# Substitutions in a minibinder against UPF0125 protein GCM10010995_14640

The target is the UPF0125 protein GCM10010995_14640 from Fastidiosibacteraceae.

Target sequence: MKVEVIYANPQEQKLYQLECDKNTTVRDVITQSGVLSDFPEIDLMTQSIGIYSEVVTLDHIVKPDDRIEIYRKLIIDPKDARRIRAEEKRKKDGLKLFGA

Starting binder sequence: SMTIEDVKEIRAKGKGFTPEDVDKMIKFYEENPDFVVFVLQELLEAIAESGREEKFLAHLERLRKRYSGHMRRFVRRAIREVRKMISQ

Here is the predicted structure of the unmutated complex.
């Protein structure tokens, strides 16, 4: 049966097409696709995997024509971004008081 | 029509990122379904950098109601990811 794998990083997106037997897991398809060799930054222990925008586990059994989506971690950490903005606001507010 | 480079430019707006920009990115995905991973990641990065996650969550909830099929699934996935951002 035919299945696909998609991965994207900030530089590129790559599509892999391969055939596999019935009862093949998401983990096995990803491994057989060659995507891990092409993109060594992929860590299946931490990255989100989907099929048609729905999250799946590595043990999920693929169906014909499934497209596996490998998502990278966000480069921007929302907690850190909020903290940095709060610190910059404090610096700016302190400067206003001093310059008044 | 929009290109990959146009999506990257929209992604880079930071605090200037708007709900209308969300609409443009989603339209790009609708026209280019093979770019599902690219578009979702760019959308989430832009929302995170904007600092207005709750605003964009509300906008995405309105969009979800307008779409069906695979487009609704995409928007639903984006909603789940933005909710995770807020709860972190």
């Amino acid at each position: 049966m035919k299945v696909e794998v998609i991965y994207a990083n900030p530089q590129e997106q790559k599509l892999y097409q391969l055939e596999c037997d019935k009862n093949t897991t998401v983990r096995d398809v990803i491994t057989q696709s060659g995507v891990l060799s092409d993109f060594p930054e992929i860590d299946l222990m931490t990255q989100s995997i989907g099929i048609y925008s729905e999250v799946v586990t590595l043990d999920h059994i693929v169906k014909p024509d499934d497209r596996i989506e490998i998502y990278r971690k966000l480069i921007i950490d929302p907690k850190d971004a909020r903290r940095i903005r709060a610190e910059e606001k404090r610096k700016k507010d302190g400067l206003k008081l001093f310059g008044a | 029509s929009m290109t990959i480079e146009d999506v990257k430019e929209i992604r880079a707006k930071g605090k200037g990122f708007t709900p209308e920009d969300v609409d443009k990115m989603i339209k790009f995905y609708e026209e280019n379904p093979d770019f599902v991973v690219f578009v979702l990641q760019e959308l989430l990065e832009a929302i995170a950098e904007s600092g207005r996650e709750e605003k964009f969550l509300a906008h995405l909830e309105r969009l979800r109601k307008r779409y069906s099929g695979h487009m609704r699934r995409f928007v639903r996935r984006a909603i789940r990811e933005v909710r995770k951002m807020i709860s972190q």

All structures and effects on binding described here are computational predictions rather than measurements.

## 1. Position 34

The first mutant changes D to K at binder position 34, where the loop aspartate forms a salt bridge with target R67 and a backbone hydrogen bond with target Q13. The substitution likely makes the binder neither tighter nor looser, and is not kept. K34 retains the Q13 bond and packs against target L15, while binder P33 gains a backbone hydrogen bond with R67. These gains may offset the lost salt bridge.

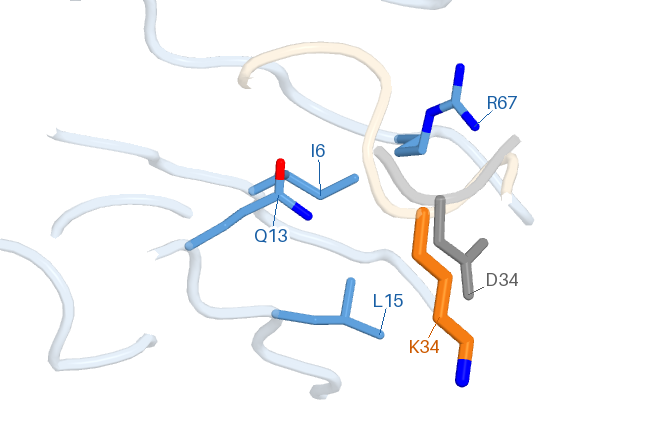
D to K at position 34 near target I6, Q13, L15 and R67, with the old side chain gray, the new one orange and target residues blue. Here and below, any dashes link polar atoms that lie close in one sampled model; the text counts only contacts that most of the models share.

## 2. Position 35

F to Y at position 35 alters a loop residue resting against target Q13. This form is predicted to grip the target just as tightly, and the parent sequence stands. Y35 makes the same contact, so the added hydroxyl appears to contribute little.

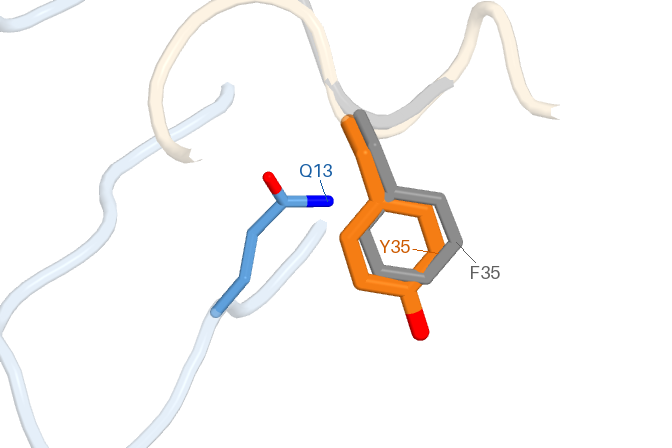
F to Y at position 35, beside target Q13.

## 3. Position 77

R to E at position 77, in helix 5, replaces an arginine that hydrogen-bonds to target S48 and lies against target S53, V55 and Y71. Compared with the parent sequence, predicted binding is far worse, and the mutant is discarded. No reliable pose emerges. Glutamate shortens the reach and puts a negative charge near target E69, either of which could be costly.

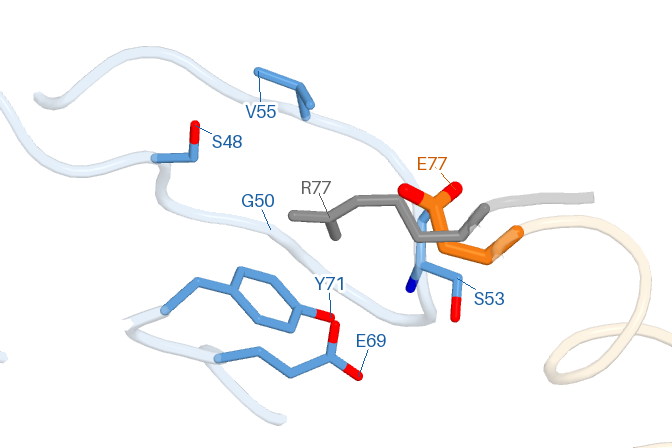
R to E at position 77, with target S48, G50, S53, V55, E69 and Y71.

## 4. Position 77

R to S at position 77 removes the same arginine from target S48, S53, V55 and Y71. Predicted recognition of the target is poorer, so R77 stays. The pose is again uncertain. The smaller penalty suggests that, in this parent sequence, losing the arginine's contacts hurts and adding an acid hurts further.

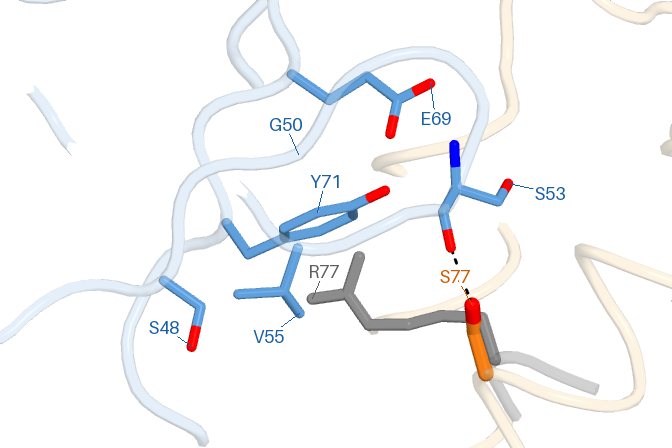
R to S at position 77, with target S48, G50, S53, V55, E69 and Y71.

## 5. Position 88

Q to S at position 88 shortens the binder's last residue, which leans on target K79. The substitution likely leaves affinity about the same and is not adopted. S88 and binder M85 form backbone hydrogen bonds with target R82, while binder A48 leaves target I76. The terminus seems able to rearrange at little cost.

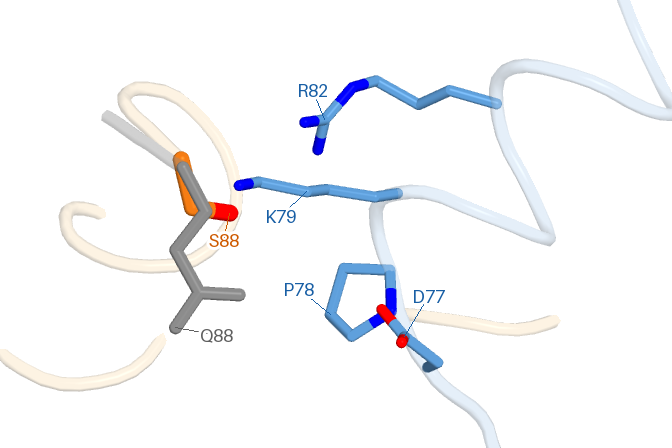
Q to S at position 88, near target D77, P78, K79 and R82.

## 6. Positions 38 and 76

This mutant combines F to Y at position 38 (helix 3) with R to F at position 76 (helix 5). F38 grazes target A8 and Q13, and R76 grazes target E54. The predicted grip is about as tight as before, and neither substitution is kept. Y38 packs against target A8, P10 and Q13, with a backbone hydrogen bond to Q13. F76 finds no stable partner, and binder R77 loses target V55. Gains and losses may cancel.

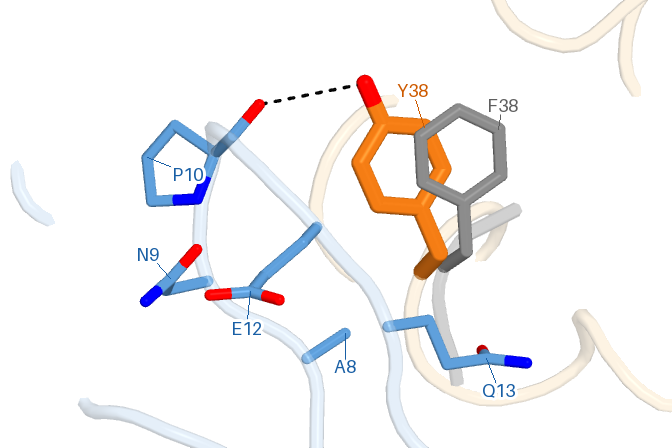
F to Y at position 38, with target A8, N9, P10, E12 and Q13.

## 7. Position 40

L to R at position 40 replaces a helix 3 leucine packed against target Y71. Binding is predicted to be better, and this mutant becomes the parent sequence. R40 also lies against Y71, where its charged group could interact favorably with the aromatic ring.

Binder P33 gains a backbone hydrogen bond with target R67, and binder R77 bonds to the backbone of target S53. Binder Q41 moves its hydrogen bond from the backbone of target A8 to that of K73, and both it and binder V37 leave Y71. The benefit may therefore be spread across the interface.

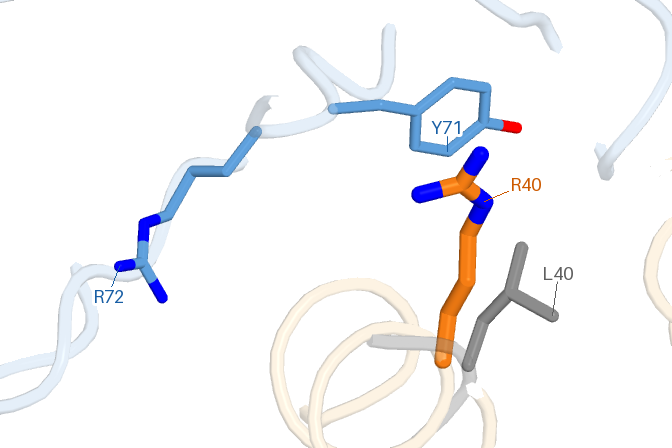
L to R at position 40, beside target Y71 and R72.

## 8. Position 41

Q to A at position 41 trims a helix 3 residue that packs against target R72 and hydrogen-bonds to the backbone of target K73. Predicted recognition improves, and A41 is carried forward alongside R40. Alanine still touches R72. Binder V37 gains packing against target Y7 and Y71, and binder E42 forms a salt bridge with R72, although binder E45 loses its bond to the target I76 backbone. A smaller side chain may let the helix settle more comfortably.

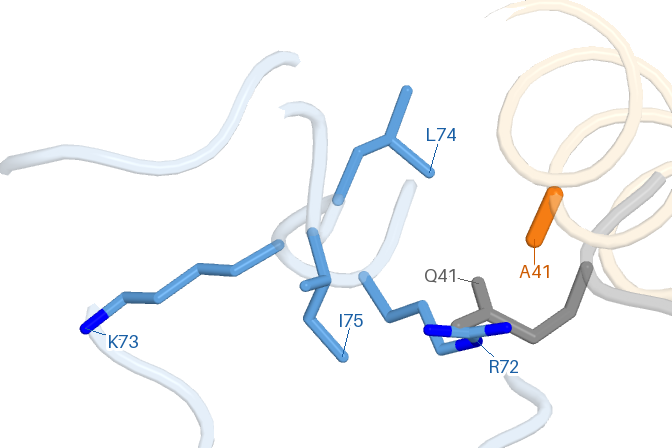
Q to A at position 41, with target R72, K73, L74 and I75.

## 9. Positions 8 and 74

K to Y at position 8 (helix 1) accompanies F to L at position 74 (helix 5). The original residues only brush target P10 and S53, respectively. Together the substitutions likely make a looser binder, and both are dropped. Y8 hydrogen-bonds to the P10 backbone, L74 remains marginal, and binder R73 gains packing against S53. These contacts do not explain the decline, and neither substitution can be singled out.

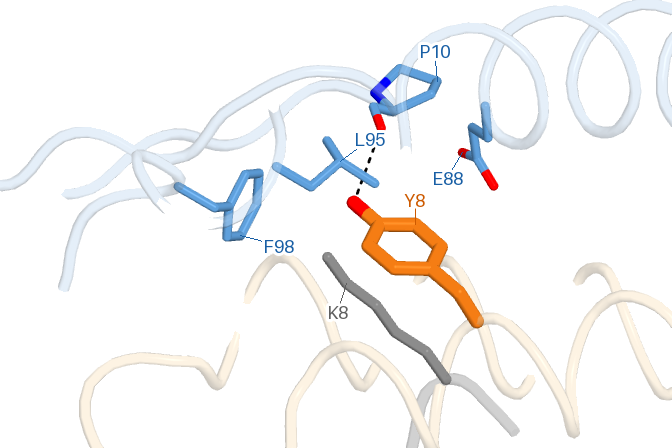
K to Y at position 8, with target P10, E88, L95 and F98.

## 10. Position 45

E to M at position 45 replaces a helix 3 glutamate that forms a salt bridge with target R72, packs against target L74 and I75, and hydrogen-bonds to the I75 backbone. This form is predicted to grip far less tightly and is rejected. It has no dependable pose. Methionine offers nonpolar packing but probably cannot replace the carboxylate's polar interactions.

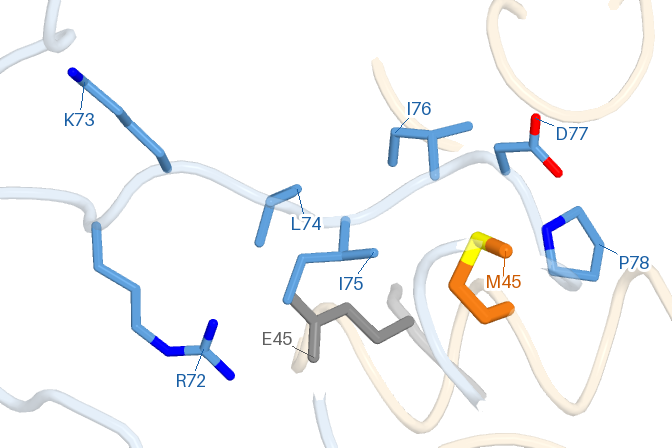
E to M at position 45, with the mutant overlaid on the earlier design's pose beside target R72 through P78.

## 11. Position 40

R to L at position 40 restores leucine, now next to A41, in place of the arginine lying against target Y71. Predicted binding is worse, so R40 remains. L40 also packs against Y71. Binder E45 regains its bond to the target I76 backbone, binder R80 pairs with target E54, and binder R77 shifts from target V55 to Y71. These changes do not account for the loss, but arginine is now favored with either Q or A at position 41.

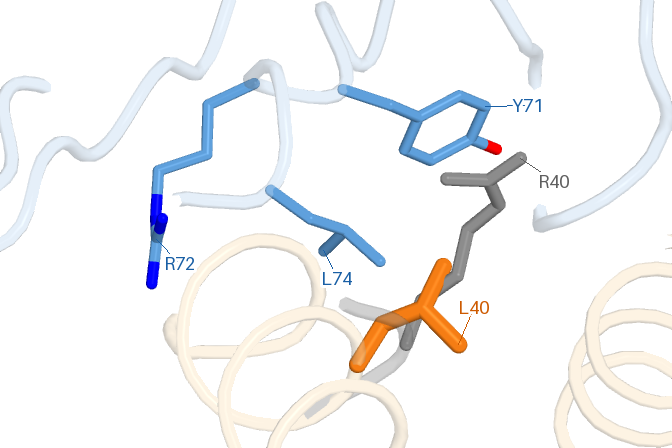
R to L at position 40, with target Y71, R72 and L74.

## 12. Positions 34 and 77

D to K at position 34 is paired with N in place of R at position 77. D34 has its salt bridge to target R67 and backbone hydrogen bond to target Q13, while R77 now packs only against target V55. Predicted recognition is better, and the double mutant becomes the parent sequence.

K34 keeps the Q13 bond, packs against target L15 and forms a salt bridge with target E4. N77 hydrogen-bonds to the target S53 backbone. Binder V36 gains target R67, while binder V37 loses target Y7 and binder R76 loses its salt bridge with target E54. With fewer contacts than at the start, R77 may have become easier to replace. Neither substitution earns sole credit, since K34 alone is neutral in the starting design and N77 is untested alone.

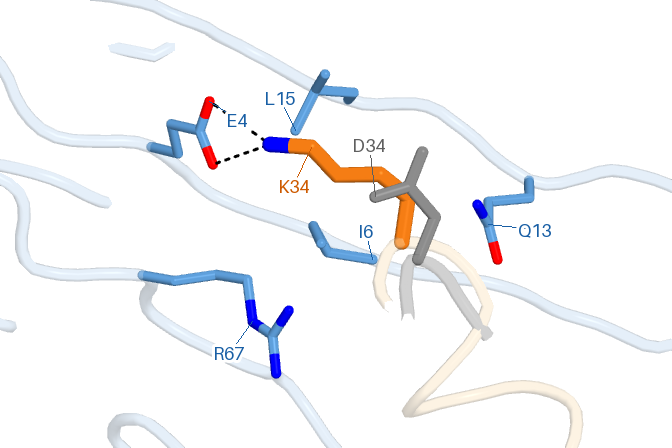
D to K at position 34, with target E4, I6, Q13, L15 and R67.

## 13. Position 73

R to Y at position 73 replaces a helix 5 arginine that hydrogen-bonds to the backbone of target Y52 and packs against target E54. The substitution likely makes a far looser binder and is discarded. No trustworthy pose is obtained. A rigid, neutral ring presumably suits this acidic loop less well than a flexible, positively charged donor.

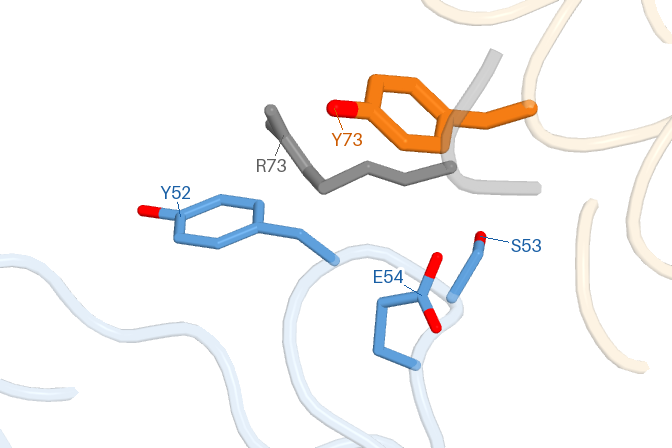
R to Y at position 73, beside target Y52, S53 and E54.

## 14. Position 11

R to G at position 11 alters a helix 1 residue with no persistent target contact. The predicted grip is essentially unchanged, and the parent sequence is retained. G11 likewise stays clear of the target, which probably explains the tolerance. Binder E42 loses its salt bridge with target R72, suggesting that this pairing is dispensable.

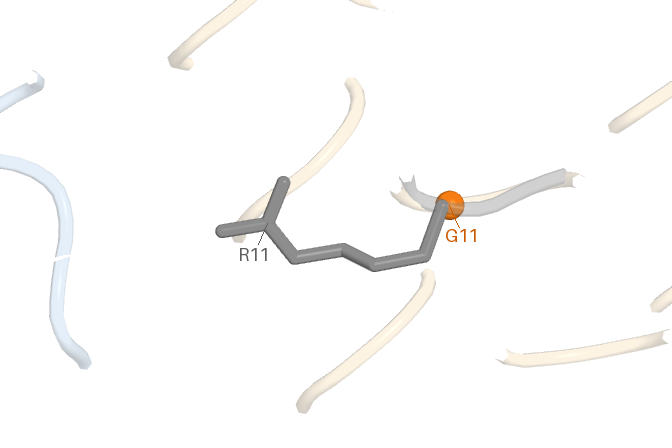
R to G at position 11, with the old binder overlaid on the new pose and no target residue close enough to draw.

## 15. Position 53

E to P at position 53 changes a helix 4 residue that has no steady target partner in the parent sequence. Predicted binding is equivalent, and the substitution is not kept. P53 also lacks a partner. Binder H70 gains packing against target Y52 and binder R76 pairs with target E54, while binder V36 leaves target R67. Proline can disrupt helices but appears tolerated here.

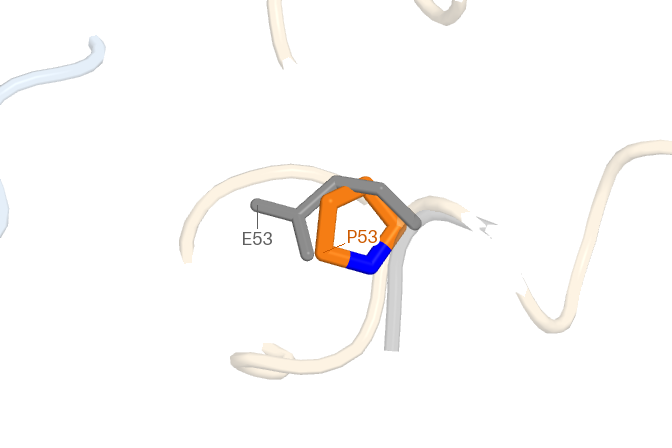
E to P at position 53, with the old binder overlaid on the new pose and no target residue close enough to draw.

## 16. Positions 45 and 53

E to F at position 45 is combined with E to P at position 53. E45 engages target R72, L74 and I75, whereas E53 has no stable contact. Predicted recognition is far poorer, and the mutant is rejected. F45 packs against R72 and L74 but lacks the salt bridge and the bond to the I75 backbone, and P53 remains unengaged. Binder E81 gains target L74, but binder V37, E42 and N77 lose contacts with target Y71, R72 and S53, respectively. Because P53 alone is neutral, F45 is the likely cause.

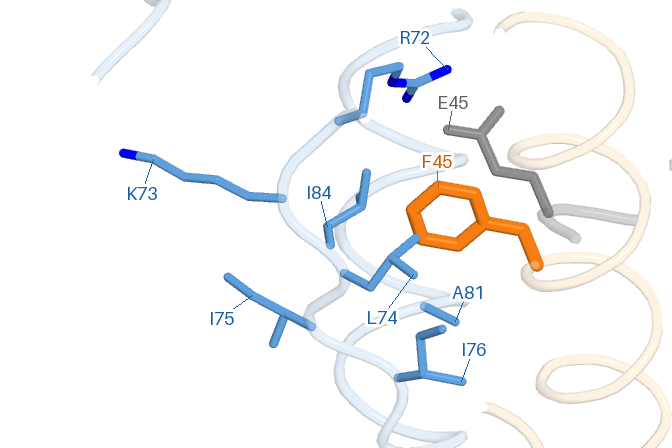
E to F at position 45, with target R72 through I76, A81 and I84.

## 17. Position 45

E to G at position 45 removes the side chain that engages target R72, L74 and I75. This likely makes a far looser binder, and E45 stays. The pose cannot be assigned with confidence. Glycine may weaken the helix, but similar losses with methionine and phenylalanine point to the missing carboxylate as the shared cause.

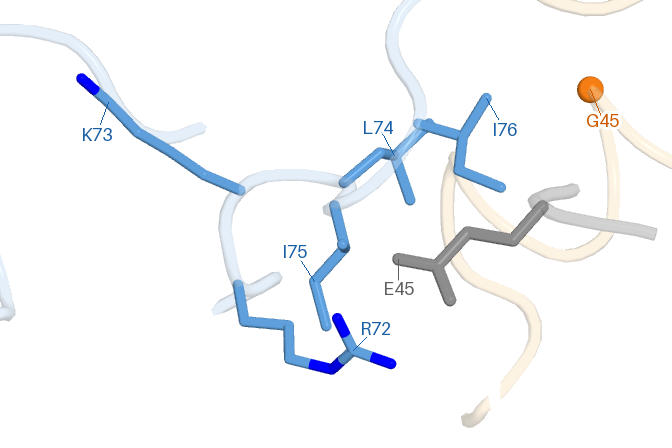
E to G at position 45, with the mutant overlaid on the earlier design's pose beside target R72 through I76.

## What the predictions favor

The best design is mutant 12, carrying K34, R40, A41 and N77. It has a confidently modelled interface and is predicted to bind far better than the starting design.

Final binder sequence: SMTIEDVKEIRAKGKGFTPEDVDKMIKFYEENPKFVVFVRAELLEAIAESGREEKFLAHLERLRKRYSGHMRRFVRNAIREVRKMISQ

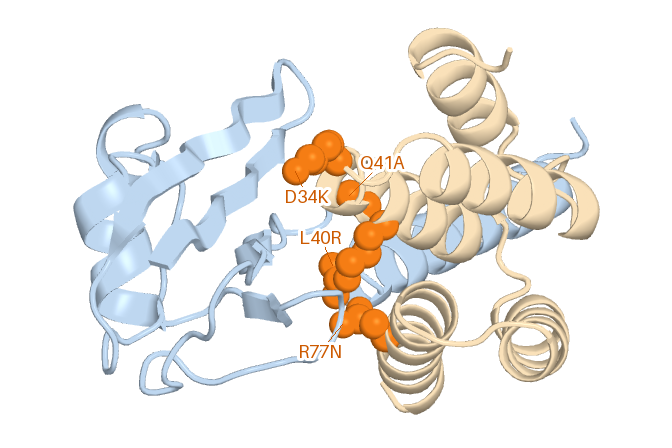
The final complex, with the target pale blue, the binder pale orange and side chains that differ from the start shown as orange spheres.

Helix 3 carries much of the modelled interface. The predictions favor glutamate at binder position 45 to meet target R72 and the I75 backbone, arginine over leucine at 40 against target Y71, and a small alanine at 41. Nonpolar binder V36 and V37 cover the target's strands, and binder L44 and A48 meet target L74 and I76, although these positions are not varied.

On either side, the favored design places binder K34 near target E4, Q13 and L15, and the hydrogen-bond donors R73 and N77 against the backbone of target Y52 and S53. K34 and N77 are supported only as a pair.

The substitutions tried at binder positions 11, 35, 53 and 88 offer no predicted gain. The predictions argue against nonpolar residues or glycine at 45, tyrosine at 73, the combination of Y8 with L74 and, at least in the starting design, glutamate or serine at 77.